Researcher: This site on a type-4 uracil-DNA glycosylase from candidate-phyla bacteria mixes charged side chains, exposed backbone and hydrophobic patches. A binder has to cover the greasy parts while compensating any polar group it strips of water.

The target sequence is: MGDGNPDADILFIGEAPGKKEDEQGKPFVGAAGKFLNEMLALIDLKREDIYITNIVKYRPPNNRDPEPDEKEAFLPYLAEQIAVIKPKLIVLLGRHSMESLIPGLKISQVHGEPKRYNGQVYLPLFHPAAALYNGGMRQTLIDDFMRIPTILEKIK

The starting design, a 64-residue helical minibinder, is: PSPDVMDLFIDLMELMGENEGDPEAEEIFKEKIKSLSPEVQQIFLEEQKDSEEMYDLILKHINQ

In silico complex, binder last:
Amino acid sequence: MGDGNPDADILFIGEAPGKKEDEQGKPFVGAAGKFLNEMLALIDLKREDIYITNIVKYRPPNNRDPEPDEKEAFLPYLAEQIAVIKPKLIVLLGRHSMESLIPGLKISQVHGEPKRYNGQVYLPLFHPAAALYNGGMRQTLIDDFMRIPTILEKIK
Amino acid sequence: PSPDVMDLFIDLMELMGENEGDPEAEEIFKEKIKSLSPEVQQIFLEEQKDSEEMYDLILKHINQ
Repeated sequence: MGDGNPDADILFIGEAPGKKEDEQGKPFVGAAGKFLNEMLALIDLKREDIYITNIVKYRPPNNRDPEPDEKEAFLPYLAEQIAVIKPKLIVLLGRHSMESLIPGLKISQVHGEPKRYNGQVYLPLFHPAAALYNGGMRQTLIDDFMRIPTILEKIK
Repeated sequence: PSPDVMDLFIDLMELMGENEGDPEAEEIFKEKIKSLSPEVQQIFLEEQKDSEEMYDLILKHINQ
């Protein structure tokens, strides 16, 4: 499911719920979600100012990654959410979110670089969960995140 | 390191961060680390040199 402001300028998209997210029915409520909240605060935003969701709305069993056909089954619903929200910017949290929405990119090469694809501006970022155990990735993600206000200002 | 190696590293970090304390996730992590070439294992250690917890975890599974 999604959470936040249905009229938000910024939509954040992850791949799938983790265990705590599945149990609570809300995206990004674990340690990665806490870090996301900290980064939002750095740019003077709160969870209620943005919208956040995952491609796959349910946690796959046994900690497996979602299958391609599972992701494809949810893409029409995600497209409807985007059409209702009409965000200026879609932030793609992690490789799997990025690959589902924009073809042919490597997250390690394109993180922090805004991409216009089919009339929509996307910003690929490392998933906050990947930064929990790596100080270098944490700083890189913070630096990329801090660019959001400038990126948003340049979107017409 | 190559984009494919770095993306794999990022995937493993994401696995551990999303599933903190989950023994099934740690077993998957262990299996993945052990399957890597010594050269890639060394790259992963270098990427974690400033994170004692993850560095020690990778090193533990290389040596098993």

Modeller: Every structure and effect discussed here comes from computational prediction, and none is measured.

Researcher: The first design makes D7E and E20Q. Binder Asp7 lies against target Arg95 and hydrogen-bonds to Ser108, while binder Glu20 grazes target Ala31 and Tyr133. How would you describe the impact on binding?

Modeller: Positive, by the prediction, so both are kept. Glu7 holds target Ser108, meets Lys106 and adds a hydrogen bond to the Ile107 backbone. Gln20 rests on target Tyr133 and hydrogen-bonds to it. Either could explain the gain.

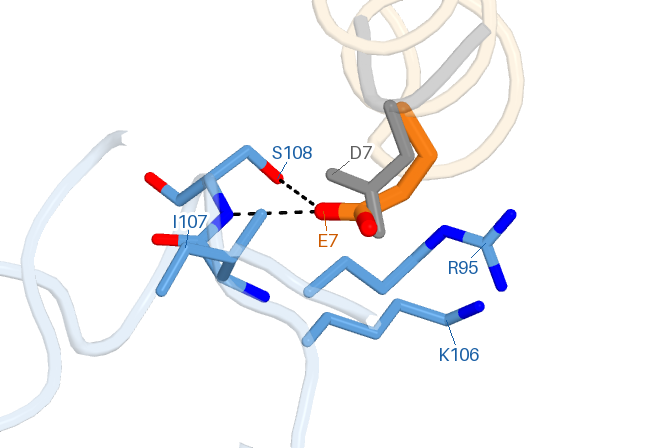
D7E beside target Arg95, Lys106, Ile107 and Ser108, with the old side chain gray, the new one orange and target residues blue. Each close-up shows one of several predicted models, with close polar atoms joined by dashes; some don't hold up in repeat predictions, and the text doesn't count them.

Researcher: Binder Gly17, in helix 1, skims target Ala129, Leu132 and Tyr133, and binder Glu53 skims that same tyrosine. Is the G17A and E53R variant worse at binding than the best design so far?

Modeller: Yes, it is predicted to be far worse, with no reliable bound arrangement. Possibly even a methyl group is too much at position 17, though E53R may contribute.

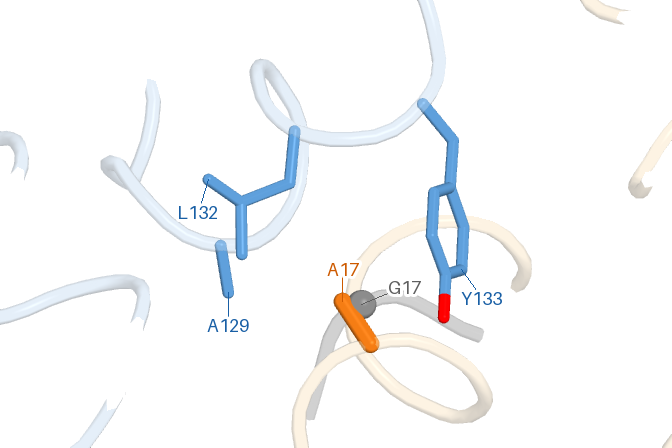
G17A beside target Ala129, Leu132 and Tyr133.

Researcher: Binder Ile10 nestles against target Ser108, Phe126 and Met137. Tell me whether I10L, with G17L at that same glycine, leaves binding better or worse.

Modeller: Far worse in the prediction, which cannot place the binder with confidence. Leucine may crowd position 17, or its different branching may fit poorly at position 10.

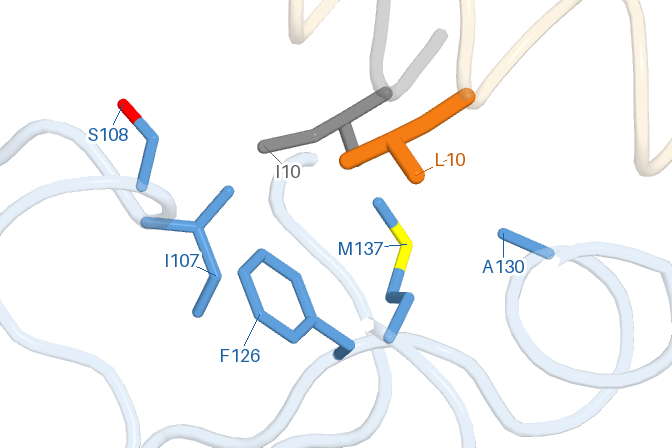
I10L beside target Ser108, Phe126 and Met137.

Researcher: Binder Glu18 hydrogen-bonds to target His127 and touches Ala129. What is the impact of E18I, together with E53I at the interface edge?

Modeller: Negligible, as modelled. Ile18 lies against target His127 and Ala129, so nonpolar contact may offset the lost hydrogen bond. Ile53 makes no lasting contact.

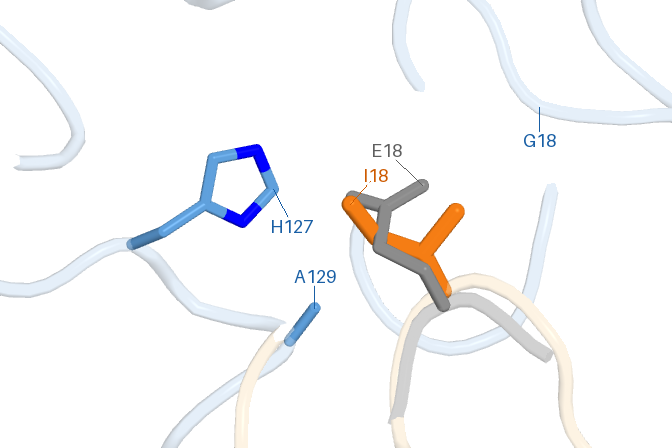
E18I beside target Gly18, His127 and Ala129.

Researcher: Binder Glu24, in helix 2, brushes target Asn62 and Asn63. Is a design with E24N and E53L worse than the best so far?

Modeller: Yes, predicted binding is worse. Neither new residue engages the target steadily. Binder Glu18 loses target His127 and Ala129, and binder Asp22 loses its bond to target Asn63, suggesting an indirect effect.

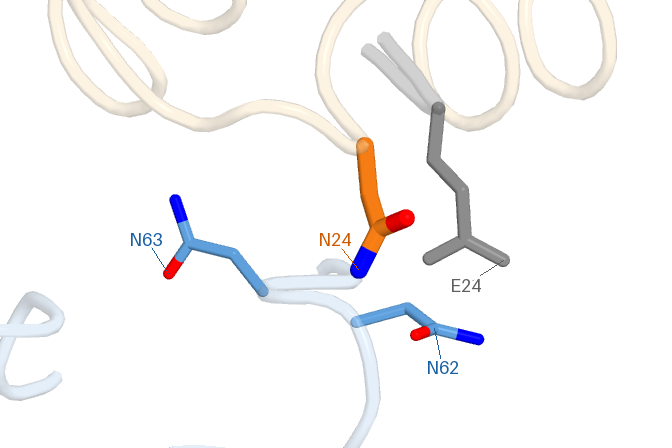
E24N beside target Asn62 and Asn63.

Researcher: Binder Pro3 rests on target Lys106 and Gln109. Does P3A, paired with E24K, leave binding better or worse?

Modeller: Neither; predicted binding looks about equal. Ala3 keeps both contacts, so the proline ring seems dispensable, and Lys24 only grazes target Asn62.

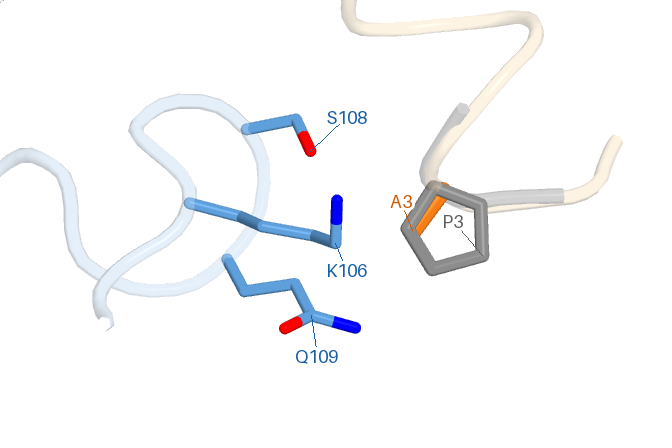
P3A beside target Lys106, Ser108 and Gln109.

Researcher: I10Y changes the isoleucine facing target Phe126 and Met137, and S51L replaces a loop serine bonded to the target's Tyr133 backbone. How would you describe their impact?

Modeller: Strongly negative in the prediction, with no dependable complex. Tyrosine may be too large for that patch, but losing the serine's hydrogen bond could also matter.

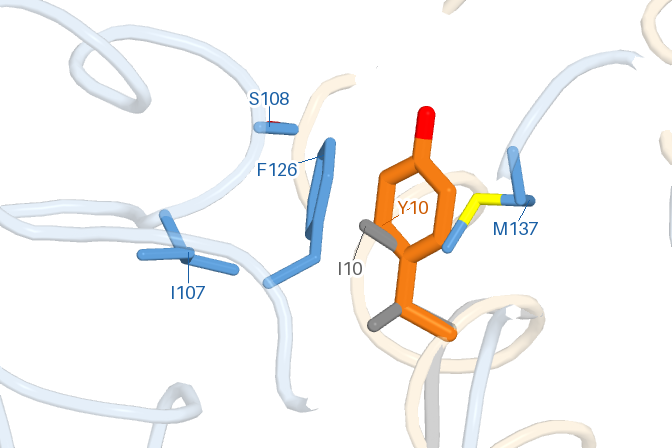
I10Y beside target Ile107, Ser108, Phe126 and Met137.

Researcher: E7D shortens the side chain holding target Lys106, Ile107 and Ser108, and E18R reverses the charge beside target His127. Is this variant worse?

Modeller: No, it is computed to be comparable. Asp7 makes the same contacts as Glu7, so either acid appears to serve. Arg18 trades its old contacts for salt bridges to target Glu15 and Asp65. The best design so far still carries only D7E and E20Q.

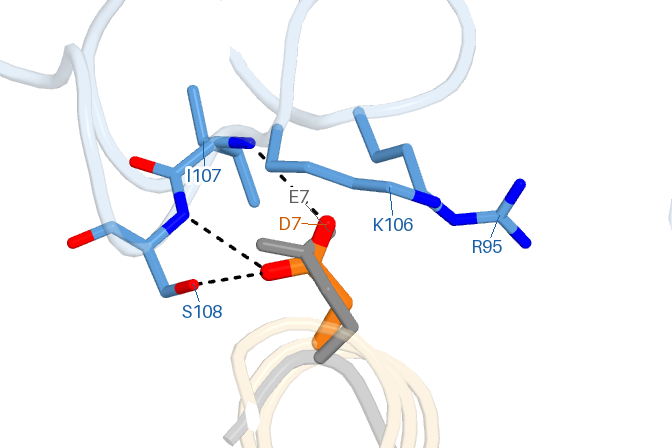
E7D beside target Arg95, Lys106, Ile107 and Ser108.

Researcher: Binder Glu14 lies on target His127 and Ala130, near the like charge of target Glu15. Tell me how E14D fares with Q20R, which replaces the glutamine bonded to target Tyr133.

Modeller: Predicted binding is worse. The shorter Asp14 hardly reaches the target, and Arg20 touches the tyrosine without a hydrogen bond. Either loss could be responsible.

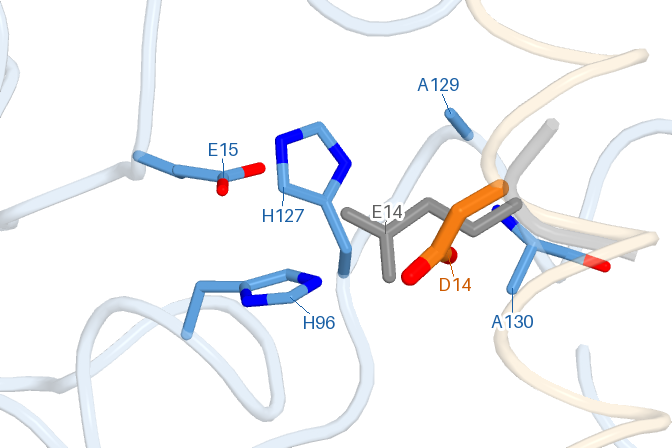
E14D beside target Glu15, His127 and Ala130.

Researcher: Binder Asp4 forms a salt bridge with target Lys106, and binder Gln48 leans on target Asn134. What is the impact of D4W and Q48W?

Modeller: It is expected to be negligible. Trp4 finds no stable partner, and Trp48 just brushes target Tyr133 and Asn134. Elsewhere, helix 1 gains contact with target Asn134 but loses some with Gln109, Ala130 and Met137. The contacts don't explain why this costs so little.

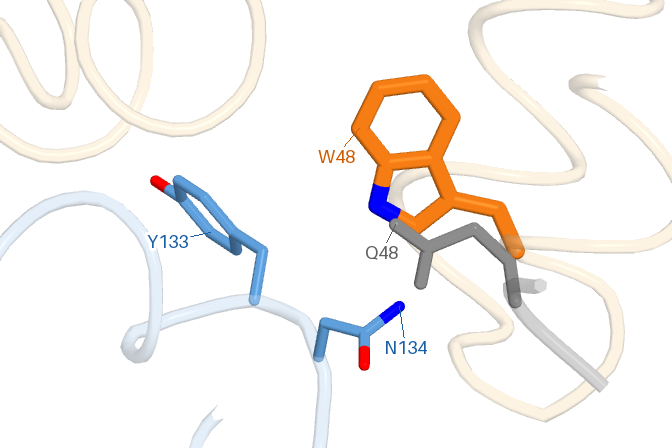
Q48W beside target Tyr133 and Asn134.

Researcher: Binder Asp11 forms a salt bridge with target Arg95. Is binding worse with D11E plus E14L, which removes the acid lying on target His127 and Ala130?

Modeller: No, the predictions are comparable. Glu11 keeps the bridge and bonds to target His96, but approaches the target's acidic Asp65. Leu14 preserves the packing, suggesting that position needs no charge. Binder Glu18 loses its contacts, so gains and losses may cancel.

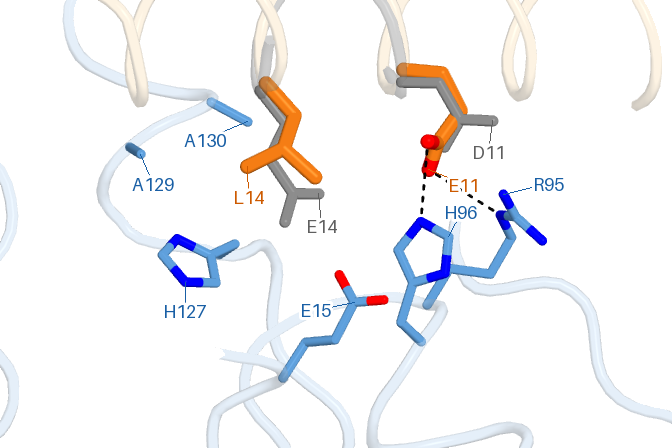
E14L and D11E beside target Glu15, Arg95, His96, His127 and Ala130.

Researcher: P3R replaces the proline on target Lys106 and Gln109, and M54S a helix 4 methionine lying against target Tyr133. Better or worse?

Modeller: Worse, as modelled. Arg3 keeps only target Gln109, perhaps repelled by Lys106. Ser54 still touches the tyrosine and bonds to its backbone, but offers less hydrophobic surface.

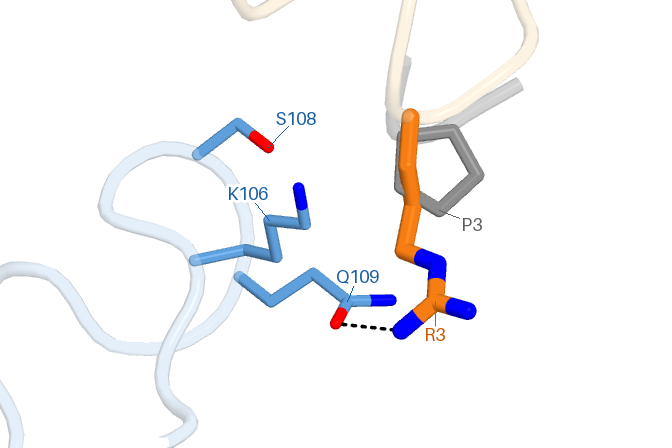
P3R beside target Lys106, Ser108 and Gln109.

Researcher: How would you describe the impact of E14D combined with G17R, at the glycine facing target Ala129, Leu132 and Tyr133?

Modeller: Strongly negative, with no trustworthy placement predicted. Every replacement of binder Gly17 shares this result. Each has a companion substitution, but together they suggest there is no room for a side chain.

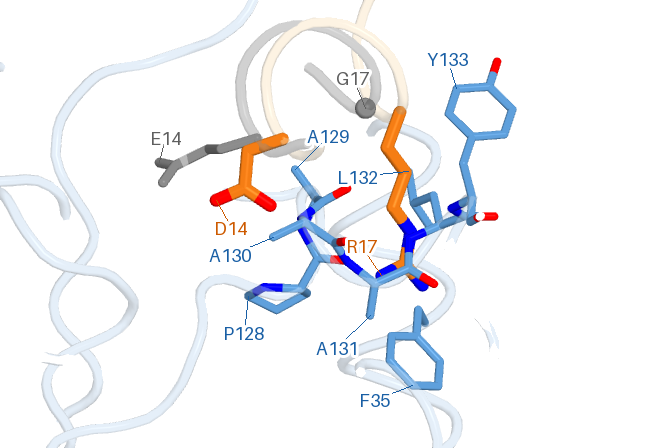
E14D and G17R laid onto the earlier design's pose, beside target Phe35 and Pro128 through Tyr133.

Researcher: P3T again changes the proline on target Lys106 and Gln109, while D56N alters a helix 4 residue with no regular target contact. Is this variant worse?

Modeller: No, it is predicted to be better, and both carry forward. Thr3 keeps the packing and adds a hydrogen bond to target Gln109, a plausible benefit, although binder Asp4 loses its salt bridge. Asn56 stays off the interface, but an indirect contribution is possible.

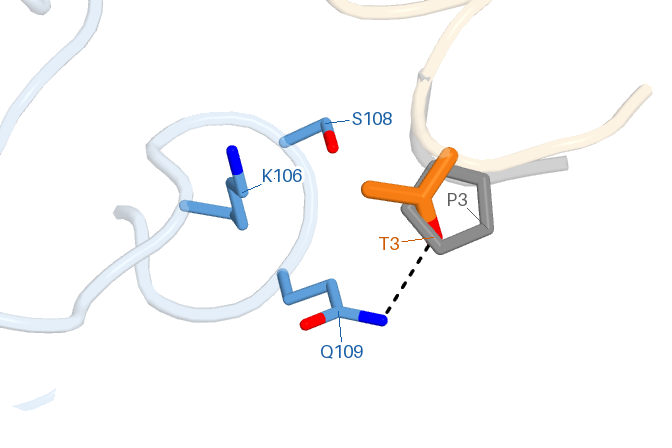
P3T beside target Lys106, Ser108 and Gln109.

Researcher: Binder Ala25 lightly touches target Asn63. Tell me whether A25I, with E14D opposite target His127 and Ala130, leaves binding better or worse.

Modeller: Worse, by the prediction. Asp14 again makes only glancing contact, Ile25 has no steady partner, and binder Asp22 loses a salt bridge to target Arg59. Aspartate looks too short for position 14, though it never appears alone.

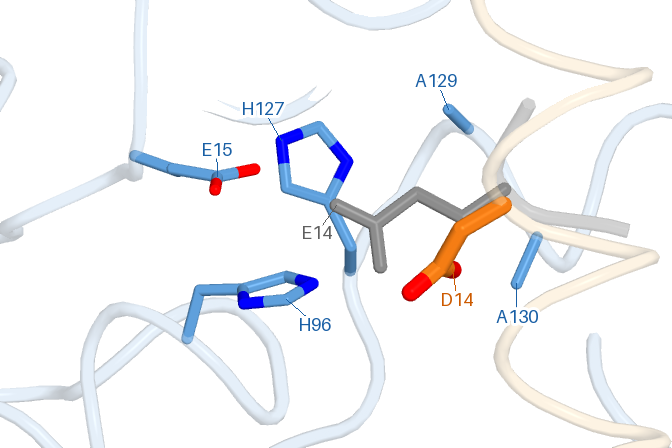
E14D beside target His96, His127, Ala129 and Ala130.

Researcher: S51W replaces the serine bonded to the target's Tyr133 backbone, and H61F a histidine outside the interface. What is their impact?

Modeller: Positive, as computed, and both are kept. Trp51 spreads across target Leu132, Tyr133, Asn134 and Gly135, and its broad ring probably repays the lost bond. Binder Gln20 and Gln48 gain hydrogen bonds to that tyrosine, although binder Glu18 nears the target's acidic Glu21. Phe61 makes no lasting target contact, and its share is unknown.

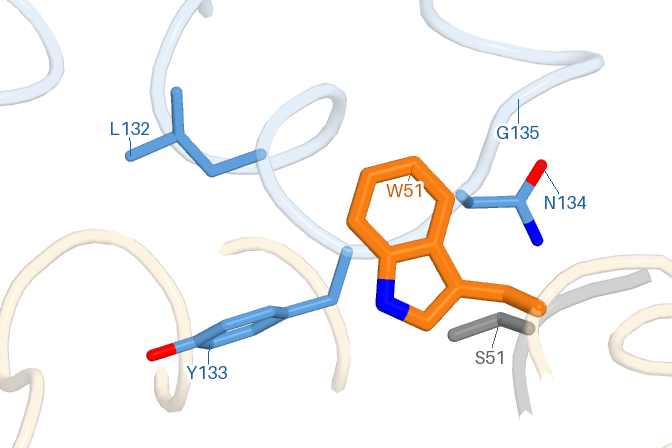
S51W beside target Leu132, Tyr133, Asn134 and Gly135.

Researcher: Binder Met13 sits against target Ala130 and Met137, while binder Glu52 has no steady contact. Is the M13L and E52P variant worse than the best design so far?

Modeller: No, predicted binding is better, so both stay. Leu13 touches target Ala130 and Asn134. Pro52 remains off the target but might stiffen the backbone beside binder Trp51. The contacts alone don't explain the gain.

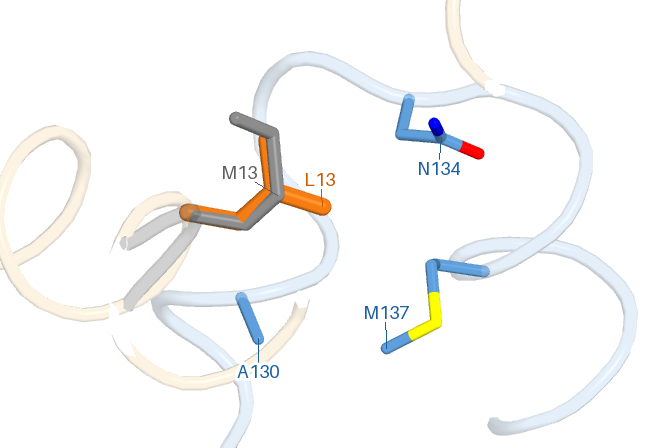
M13L beside target Ala130, Asn134 and Met137.

Researcher: E14H replaces the glutamate on target His127 and Ala130, and E24I the one brushing target Asn62 and Asn63. Is binding better or worse?

Modeller: Neither; it is modelled as about equal, and neither is kept. His14 retains both packing contacts, again suggesting that reach matters more than charge. Ile24 merely grazes target Asn62. Binder Glu18 and Asn19 gain hydrogen bonds, while Glu18 loses touch with target Ala129.

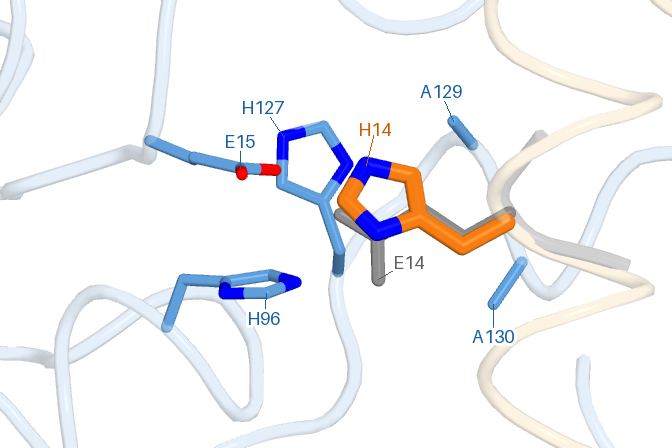
E14H beside target Glu15, His127 and Ala130.

Researcher: Q20E replaces the glutamine bonded to target Tyr133, and W51N the tryptophan covering target Leu132 through Gly135. How would you describe the impact?

Modeller: Strongly negative, according to the prediction. Both new residues make only faint contact. Binder Gln48 also loses its bond to target Asn134, and binder Asp50 lets go of target Gly135. The hold on this stretch probably depends on one or both of the replaced residues.

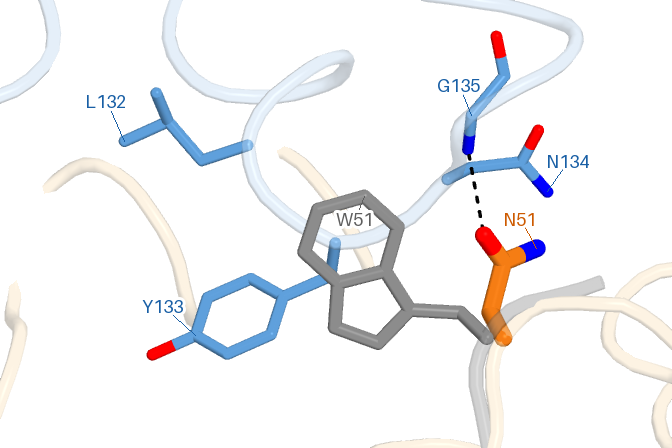
W51N beside target Leu132, Tyr133, Asn134 and Gly135.

Researcher: Which design is best overall?

Modeller: The one carrying P3T, D7E, M13L, E20Q, S51W, E52P, D56N and H61F. It is predicted to bind far better than the start, with a confidently modelled interface.

Its sequence is: PSTDVMELFIDLLELMGENQGDPEAEEIFKEKIKSLSPEVQQIFLEEQKDWPEMYNLILKFINQ

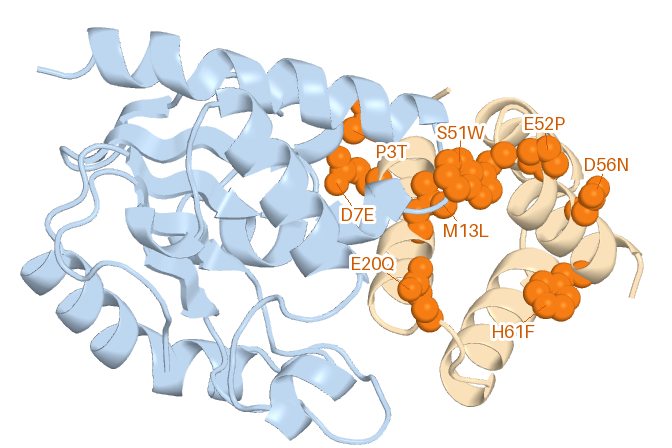
The final complex, with the target pale blue, the binder pale orange and side chains that differ from the start as orange spheres.

Researcher: What does this target want from a binder?

Modeller: Along binder helix 1, the predictions favor threonine at 3 for target Gln109, an acid at 7 for the target's Ile107 and Ser108 backbone, and another acid at 11 for target Arg95. They favor isoleucine at 10 against target Phe126 and Met137, leucine at 13 against target Ala130, and a side chain at 14 long enough to reach target His127. Position 18 is permissive.

Around target Tyr133 and Asn134, they favor the binder's glutamines at 20 and 48 for hydrogen bonds, with tryptophan at 51 and methionine at 54 for packing. Binder Asn19 and Asp22 engage target Arg59, and binder Asp50 bonds to the backbone of target Gly135 and Gly136.

The predictions argue against any side chain at binder position 17, leucine or tyrosine at 10, aspartate at 14, and giving up Gln20 and Trp51 together. Because the substitutions come in pairs, each single-position preference remains an inference.